The surface this antibody Fv covered on the Ben and cat operon transcriptional regulator from Blautia was mostly helical, formed by stretches near the start of the chain and a long helix toward its end. It mixed hydrophobic side chains with amides and a few charged groups. Nothing here was tested at the bench: the structures and all changes in binding came from computational prediction.

Target sequence: MDLKQLQYFVACAQTGSFSDATKVLYSTQPSVSKVIKSLEDTLGMQLFERLPRGIRLTVQGQKVYHYACRITNEIDVLENMASRRLLTVKYKL

Starting Fv: VH: EVQLLESGGGLVQPGGSLRLSCAASGFTFSLFSMAWVRQAPGKGLEWVSRIITNYEVTHYADSVKGRFTISRDNSKNTLYLQMNSLRAEDTAVYYCAGERAHRFGFVYLSLHYGFAHWGQGTLVTVSS VL: DIQMTQSPSSLSASVGDRVTITCRASQSIIYFLAWYQQKPGKAPKLLIYKASNLHTGVPSRFSGSGSGTEFSLTISGLQPDDFATYYCQQFLGPPFTFGQGTKVEIK

In silico complex, binder last:
């Protein structure tokens, strides 16, 4: 499991489709699908289910997503330590 | 001081169009996912549409899909809502709202923290 | 789509009371729930994010709890400033639906 797999997973979950995830990730739909499949194989679980108009998290996917959001928050904190950007809201996990 | 200032509301006939604007200041606009939330007179809040940070990924409530278009201009710190084929049920106060995006490498994503920034709202009345 | 159902629709209470508002999701939203306060003629204000975390500047008499499908907002020691309408909102994914609201009125 690596950071690229988590970025792709979070992007797919938040955009609601592999197609829209490509826009956030600057990637292709075959690449996005392959990375998600690789993550699912690594974890031994299905993370998304297909819908007529995209995807949504499975029950197991929701549990993994909880930890993925926490990891994302910690990376955000680390990367903002030297930030010059105006961020008016601070959050806790 | 964070400000979101909506404009462009007014009275319009059914089938008409309006374009709402939301001018943002006091924060780094490009790091926020932006949304429109409406409230019909005497009614509750209804989420209308969302656009993520610098990307053209958009989502719409089924009630407005195909009729409304959300957009943003990060160089002008402005969020827009183009409303076409307006109906009486679109009558509401329209709020601009923002959620901070969180960095994950070179990607900015939501951590689902809700809308921390709100404008004052602009009234849209659709009536014959 | 995830429906959010609040109860009660309204309640009357006195200053100093403890009040609890509930919110039920039609399917699990884990803990991706926000609570908002709205006063007449004003924009909503974020109170609670991720079910139980106080937003910056929110008084500690507000608390949130719950996970999965059932959530609550509690105000311990109600103050005059707290008479308002409260909304829950699921924030797991679009459409980001709101509950219908709970009006808290002075008795």
């Amino acid at each position: 499991m690596d950071l690229k797999q988590l970025q792709y997973f979070v992007a797919c979950a938040q955009t609601g489709s592999f197609s829209d995830a490509t826009k956030v990730l600057y990637s292709t739909q075959p690449s996005v699908s392959k990375v998600i499949k690789s993550l699912e194989d690594t974890l031994g679980m299905q993370l998304f289910e297909r819908l007529p108009r995209g995807i949504r998290l499975t029950v197991q996917g929701q549990k993994v997503y909880h930890y993925a959001c926490r990891i994302t928050n910690e990376i955000d904190v680390l990367e903002n330590m030297a930030s010059r950007r105006l961020l008016t809201v601070k959050y806790k996990l | 001081e964070v400000q979101l200032l909506e404009s462009g509301g007014g009275l319009v006939q059914p089938g008409g169009s309006l374009r709402l604007s939301c001018a943002a200041s006091g924060f780094t606009f490009s790091l926020f996912s932006m949304a429109w939330v409406r409230q019909a007179p005497g009614k509750g809040l209804e989420w209308v549409s969302r656009i993520i940070t610098n990307y053209e990924v958009t989502h719409y409530a089924d009630s407005v899909k195909g009729r409304f278009t959300i957009s943003r201009d990060n160089s002008k710190n402005t969020l827009y809502l183009q409303m076409n084929s307006l109906r009486a049920e679109d009558t509401a106060v329209y709020y601009c709202a923002g959620e901070r995006a969180h960095r994950f490498g070179f990607v900015y994503l939501s951590l689902h923290y809700g809308f921390a920034h709100w404008g004052q709202g602009t009234l849209v009345t659709v009536s014959s | 789509d995830i429906q959010m159902t609040q109860s009660p629709s309204s309640l009357s209470a006195s200053v100093g009371d403890r009040v609890t508002i509930t919110c039920r999701a039609s399917q699990s939203i884990i803990y991706f729930l926000a609570w908002y306060q709205q006063k007449p003629g004003k924009a909503p204000k974020l109170l609670i994010y991720k079910a139980s975390n106080l937003h910056t500047g929110v008084p500690s008499r507000f608390s949130g709890s719950g996970s999965g499908t059932e959530f609550s907002l509690t105000i311990s020691g109600l103050q005059p400033d707290d008479f308002a309408t409260y909304y829950c909102q699921q924030f797991l994914g679009p459409p980001f639906t709101f509950g219908q609201g709970t009006k808290v009125e002075i008795k």

Residues are numbered sequentially along each chain, not by an antibody scheme. Binder residues are marked heavy or light, and all others belong to the target. At the start, heavy CDR-H3 reached across the target's Leu3, Gln7, Val10, Ala11 and Gln14 and the helix from Tyr65 to Glu79. CDR-H2 lay by Thr15, Asp20 and Lys23, and light CDR-L1 by Gln62, Tyr65 and His66. Each trial was compared with the parent, meaning the best design up to that point.

Trial 1, heavy Leu109→Asp in CDR-H3, gave a far poorer predicted binder. The leucine had rested against the target's Val10, Ala11 and Gln14, and with aspartate the complex could not be modelled with confidence. Burying a carboxylate against valine and alanine costs it its water and offers no counter-charge, which was the likely problem.

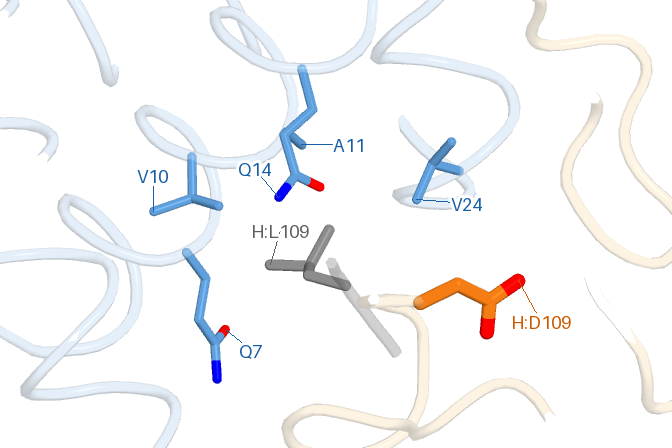
Heavy Leu109→Asp beside target Gln7, Val10, Ala11, Gln14 and Val24, with the old side chain gray, the new one orange and target residues blue. Each close-up shows one of several predicted models, with close polar atoms joined by dashes; the discussion ignores those that don't recur across predictions.

In trial 2, light Lys50→Thr in CDR-L2 left predicted binding about the same. The lysine had only grazed the target's Leu93, and threonine made no consistent contact. Some packing shifted elsewhere, but this peripheral side chain seemed to contribute little. The parent was kept.

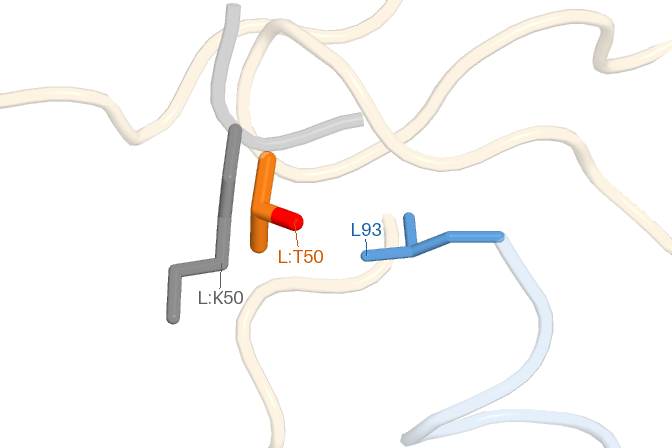
Light Lys50→Thr with target Leu93.

Light Pro94→Gly, in trial 3, also made little difference to predicted binding and was not kept. This CDR-L3 proline had just brushed the target's Gln14, and glycine had no lasting contact. Glycine loosens a backbone that proline restrains, but any such effect did not show in the outcome.

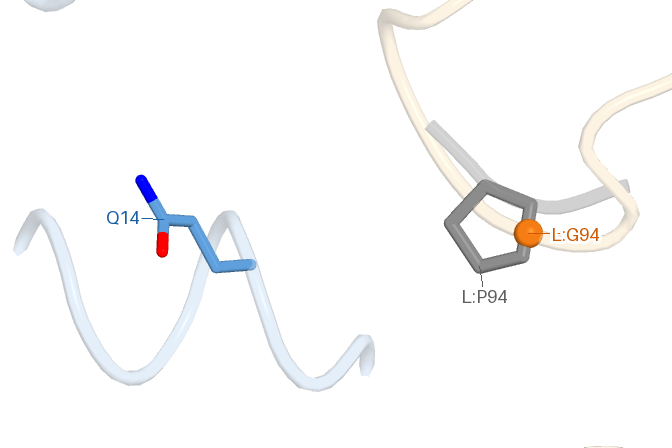
Light Pro94→Gly with target Gln14.

Trial 4 combined heavy Val107→Trp with light Phe32→Leu, and the result was predicted to bind far more weakly. Heavy Val107 had sat against the target's Val24 and Leu25, and light Phe32 against Tyr65. The double mutant had no reliable placement on the target. Tryptophan may have been too large for a site filled by valine, or leucine a poor substitute for an aromatic ring, but the trial could not separate the two.

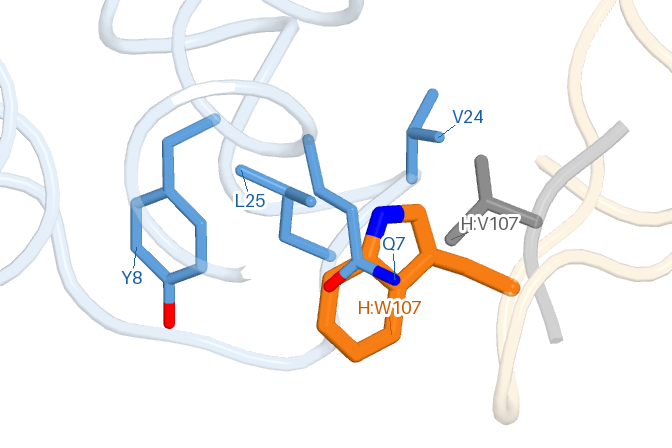
Heavy Val107→Trp with target Gln7, Tyr8, Val24 and Leu25.

With heavy Ile52→Met in trial 5, the Fv was predicted to bind more tightly, and this became the parent. The CDR-H2 isoleucine had made only glancing contact with the target's Val24, whereas methionine lay against Thr15. Its longer, unbranched side chain plausibly reached a surface that isoleucine could not. The gain came even though heavy Arg103 lost its salt bridge to Glu79 in this model.

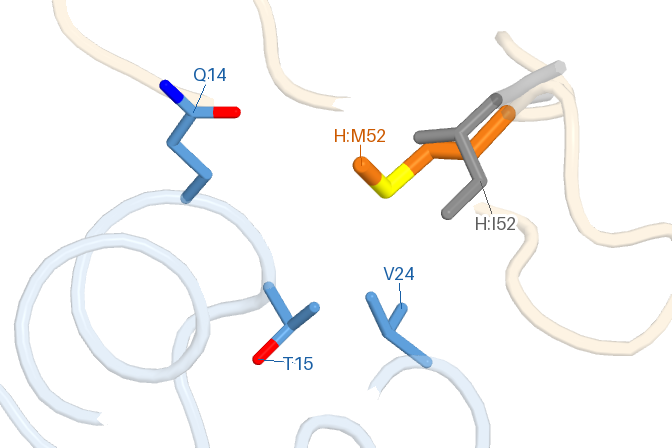
Heavy Ile52→Met with target Gln14, Thr15 and Val24.

Trial 6 tested heavy Gly105→Leu in CDR-H3, with essentially no change in predicted binding. Glycine had hardly reached the target's Glu79. Leucine met Leu3 and Gln7 and formed a backbone hydrogen bond to Gln7, while heavy Phe106 lost contact with Tyr26. The loop may simply have traded one contact for another, and glycine stayed.

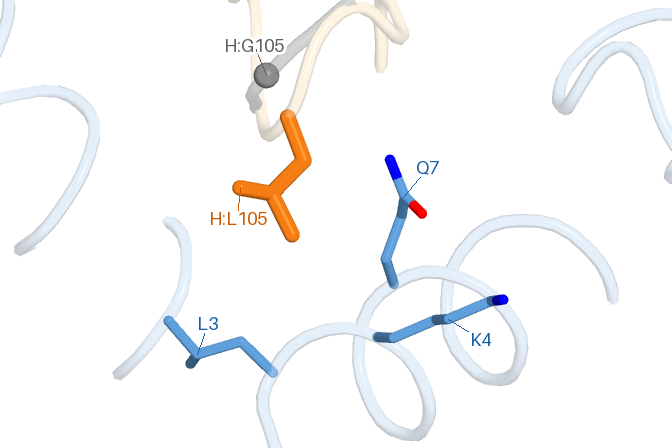
Heavy Gly105→Leu with target Leu3, Lys4 and Gln7.

Light Tyr31→Asp made a better predicted binder in trial 7 and was carried forward. The CDR-L1 tyrosine had both leaned on the target's His66 and hydrogen-bonded to it. Aspartate touched it only lightly, while neighboring light Ile30 gained contact with it. A small carboxylate is a reasonable partner for histidine and may have made room for the isoleucine, though these contacts did not fully explain the gain.

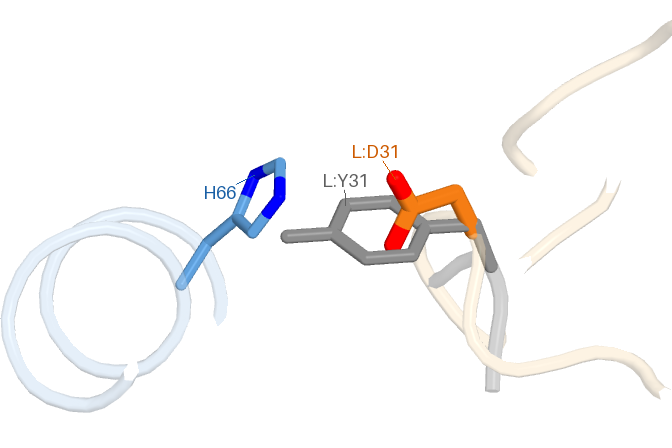
Light Tyr31→Asp with target His66.

Trial 8 introduced light Phe32→Trp, which was predicted to bind more weakly and was dropped. Phenylalanine had contacted the target's Tyr65, and tryptophan extended this to His66 and Cys69. However, light Leu92 lost its own contact with Tyr65. The larger ring may have disturbed the fit around that tyrosine, so touching more of the target brought no benefit.

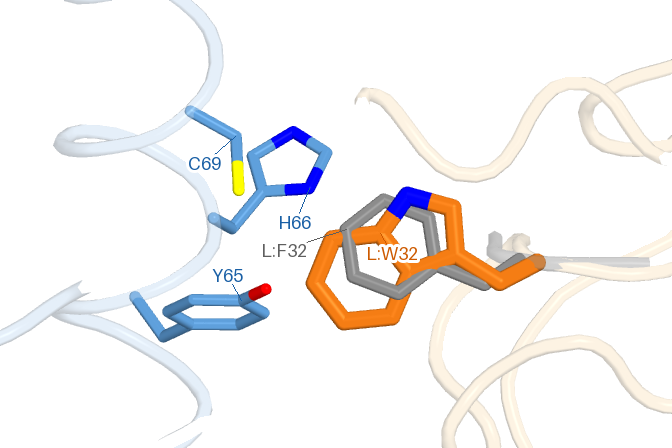
Light Phe32→Trp with target Tyr65, His66 and Cys69.

Trial 9 paired heavy His102→Val with heavy Leu111→Ser, both in CDR-H3. The pair was predicted to bind more tightly, and both mutations entered the parent. Valine kept the histidine's packing against the target's Asp76 but not its hydrogen bond, and serine gave up the leucine's contact with Asn73. Elsewhere, heavy Asn54 gained contact with Lys23 and light Phe32 with Cys69. Smaller side chains may have let the Fv settle better, but neither mutation could be credited individually.

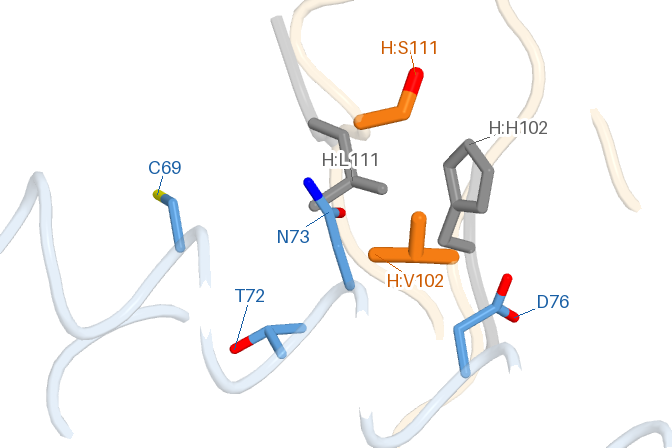
Heavy His102→Val and Leu111→Ser with target Cys69, Thr72, Asn73 and Asp76.

Heavy Asn54→Ser and heavy Ser110→Pro came together in trial 10 and produced a much poorer predicted binder. In CDR-H2, the asparagine had lain against the target's Lys23 and hydrogen-bonded to its backbone, while the shorter serine scarcely reached it. In CDR-H3, proline kept the backbone hydrogen bond to Gln14 and added packing there. The lost grip on Lys23 was the more visible damage, although this trial alone could not assign the blame.

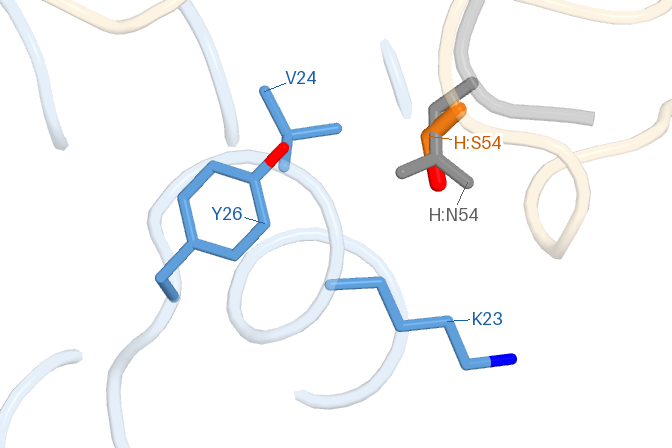
Heavy Asn54→Ser with target Lys23, Val24 and Tyr26.

In trial 11, heavy Val102→Lys was predicted to bind about as well as the parent, which was retained. Valine had touched the target's Asp76. Lysine also reached Thr72 and Asn73, hydrogen-bonding to both and to the backbone of Cys69. Meanwhile heavy Val107 lost contact with Val24, and heavy Leu109 with Gln14. Those losses, along with the cost of desolvating a charge, may have cancelled the new bonds.

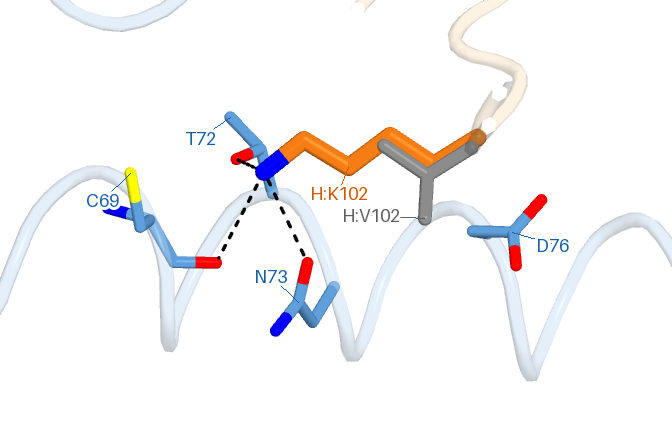
Heavy Val102→Lys with target Cys69, Thr72, Asn73 and Asp76.

The design in trial 12, carrying heavy Leu109→Val and light Phe32→Val, was predicted to bind much more weakly. Heavy Val109 still met the target's Val10 and Gln14 but no longer Ala11, and light Val32 lost the ring's contacts with Tyr65 and Cys69. Backbone hydrogen bonds from heavy Arg103 to Asp76 and from heavy Gly105 to Glu79 disappeared too. Both mutations shortened a hydrophobic side chain and probably left gaps, but their separate costs were unknown.

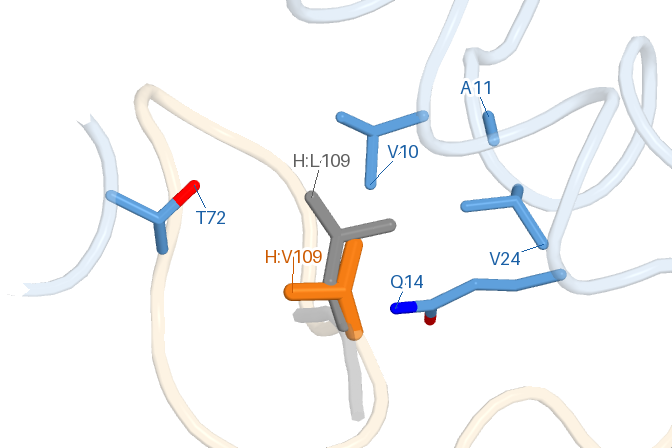
Heavy Leu109→Val with target Val10, Ala11, Gln14, Val24 and Thr72.

Trial 13 made heavy Glu56→Asp and light Ile30→Val, and predicted binding held about level. Aspartate stayed against the target's Lys23, as glutamate had. Valine kept His66 but lost Gln62, while light Asp31 gained a hydrogen bond to His66. Each mutation removed a carbon without changing the chemistry, which probably explained the tolerance. Neither was kept.

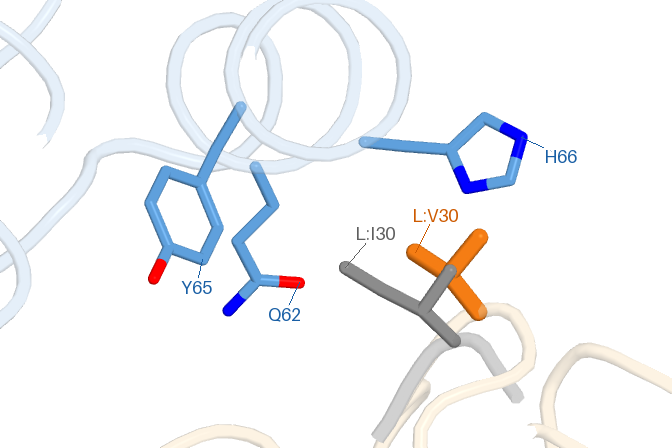
Light Ile30→Val with target Gln62, Tyr65 and His66.

Heavy Ser110→Pro on its own, in trial 14, was a poorer predicted binder. Proline again preserved the backbone hydrogen bond to the target's Gln14 and added packing, while heavy Leu109 lost contact with that residue. The contacts gave no clear reason for the decline, though the ring may have strained the loop. The drop was smaller than in trial 10, which shared this parent, suggesting that heavy Asn54→Ser had added its own penalty there.

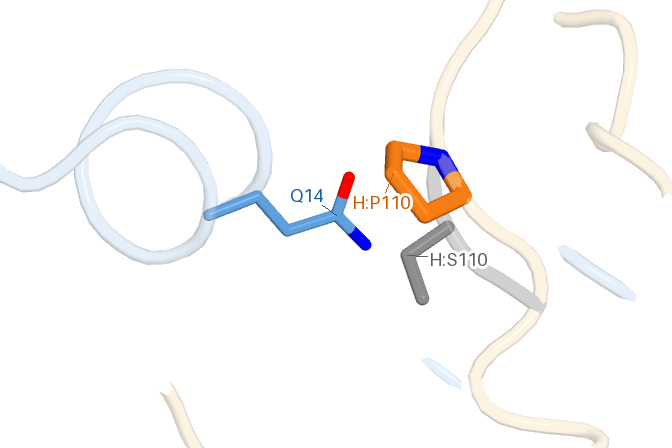
Heavy Ser110→Pro with target Gln14.

Trial 15, light Ile30→Leu, brought no appreciable change in predicted binding, so isoleucine remained. Both side chains lay against the target's Gln62 and His66, and light Asp31 and Phe32 gained contacts with His66. Together with the valine in trial 13, this suggested that the position was not fussy about aliphatic shape.

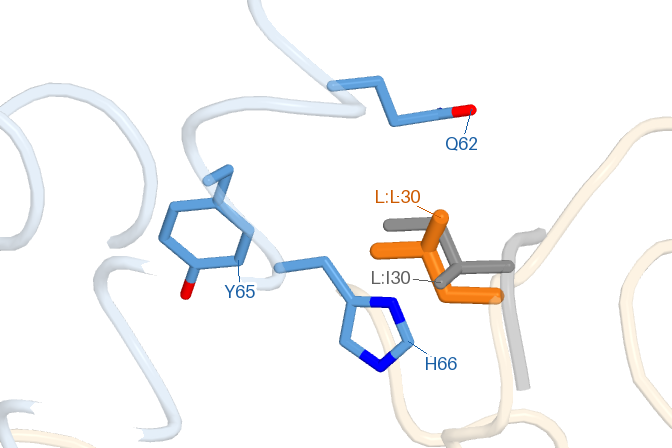
Light Ile30→Leu with target Gln62, Tyr65 and His66.

Trial 16 made heavy Ser110→Asp, and this better predicted binder became the parent. Aspartate retained serine's backbone hydrogen bond to the target's Gln14 and also packed against it, while heavy Leu109 lost that contact. Proline had done the same with the opposite outcome, so the contacts alone could not account for the gain. Aspartate may have offered a polar partner for the glutamine without constraining the backbone.

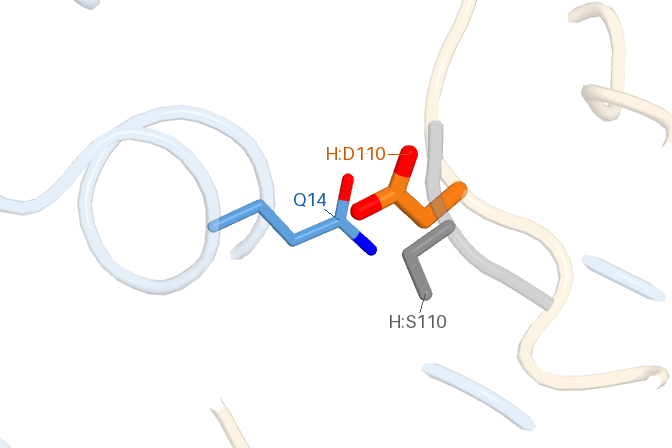
Heavy Ser110→Asp with target Gln14.

After heavy Arg50→Glu in trial 17, the Fv was predicted to bind more weakly, and arginine stayed. This CDR-H2 residue had hydrogen-bonded to the backbone of the target's Gln14. Glutamate made no stable contact, and heavy Val57 came away from Asp20. Being shorter and unable to donate a hydrogen bond to a carbonyl, glutamate was presumably unfit for the role.

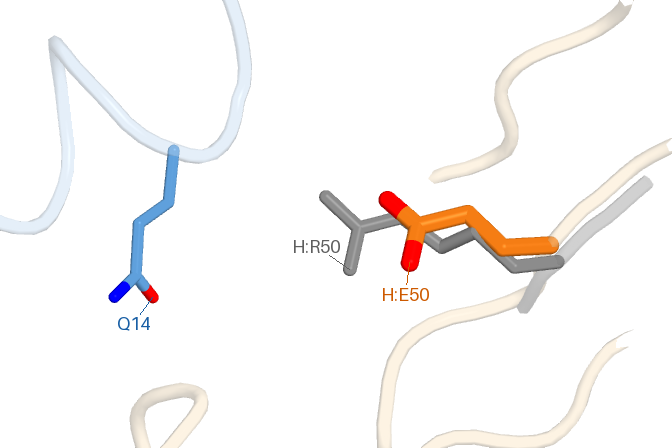
Heavy Arg50→Glu with target Gln14.

Trial 18, heavy Val102→Tyr, yielded a poorer predicted binder and was not adopted. Valine had rested on the target's Thr72 and Asp76, and tyrosine added contact with Asn73 and a hydrogen bond to Thr72. But heavy Arg100 lost its salt bridge to Asp76, and heavy Arg103 lost its backbone hydrogen bond to Asp76 and its packing against Glu79. The rigid ring seemed to displace these neighbors in a way that flexible lysine had not.

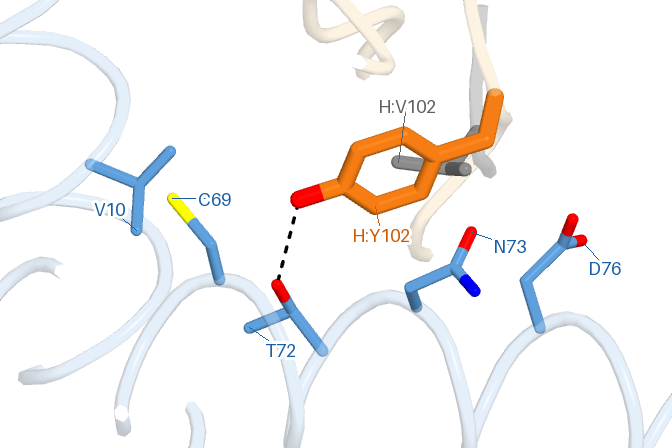
Heavy Val102→Tyr with target Val10, Cys69, Thr72, Asn73 and Asp76.

The best design overall was the one from trial 16, carrying heavy Ile52→Met, His102→Val, Leu111→Ser and Ser110→Asp, plus light Tyr31→Asp. It was a far better predicted binder than the starting Fv, with a confidently modelled interface. In that model light Asp31 hydrogen-bonded to His66, although heavy Met52 showed no steady contact with Thr15.

Final Fv: VH: EVQLLESGGGLVQPGGSLRLSCAASGFTFSLFSMAWVRQAPGKGLEWVSRIMTNYEVTHYADSVKGRFTISRDNSKNTLYLQMNSLRAEDTAVYYCAGERAVRFGFVYLDSHYGFAHWGQGTLVTVSS VL: DIQMTQSPSSLSASVGDRVTITCRASQSIIDFLAWYQQKPGKAPKLLIYKASNLHTGVPSRFSGSGSGTEFSLTISGLQPDDFATYYCQQFLGPPFTFGQGTKVEIK

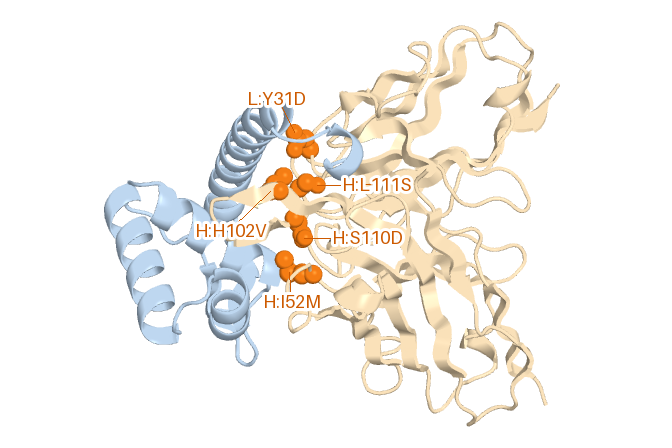
The whole final complex, with the target pale blue, the binder pale orange and side chains that differ from the start as orange spheres.

For this target, the predictions favored a hydrophobic center supplied by CDR-H3: heavy Leu109 on Val10 and Ala11, heavy Val107 on Val24 and Leu25, and heavy Phe104, never mutated, on Leu3, Gln7, Thr72 and Ile75. Around it they favored hydrogen-bond donors for the target backbone, with heavy Arg50 at Gln14 and probably heavy Asn54 at Lys23, along with aspartate at heavy 110 and methionine at heavy 52. The acidic Asp76 and Glu79 were met by heavy Arg100 and Arg103, and the best design had compact residues at heavy 102 and 111. Near Tyr65 and His66, the preference was for phenylalanine at light 32 and aspartate at light 31, with some freedom among aliphatic residues at light 30.

The predictions disfavored a carboxylate at heavy 109 or heavy 50, proline at heavy 110, tyrosine at heavy 102 and tryptophan at light 32. Tryptophan at heavy 107, valine at heavy 109 and smaller aliphatic residues at light 32 were suspect as well, though seen only in pairs. Larger side chains that gained contacts while their neighbors lost them generally brought no predicted advantage.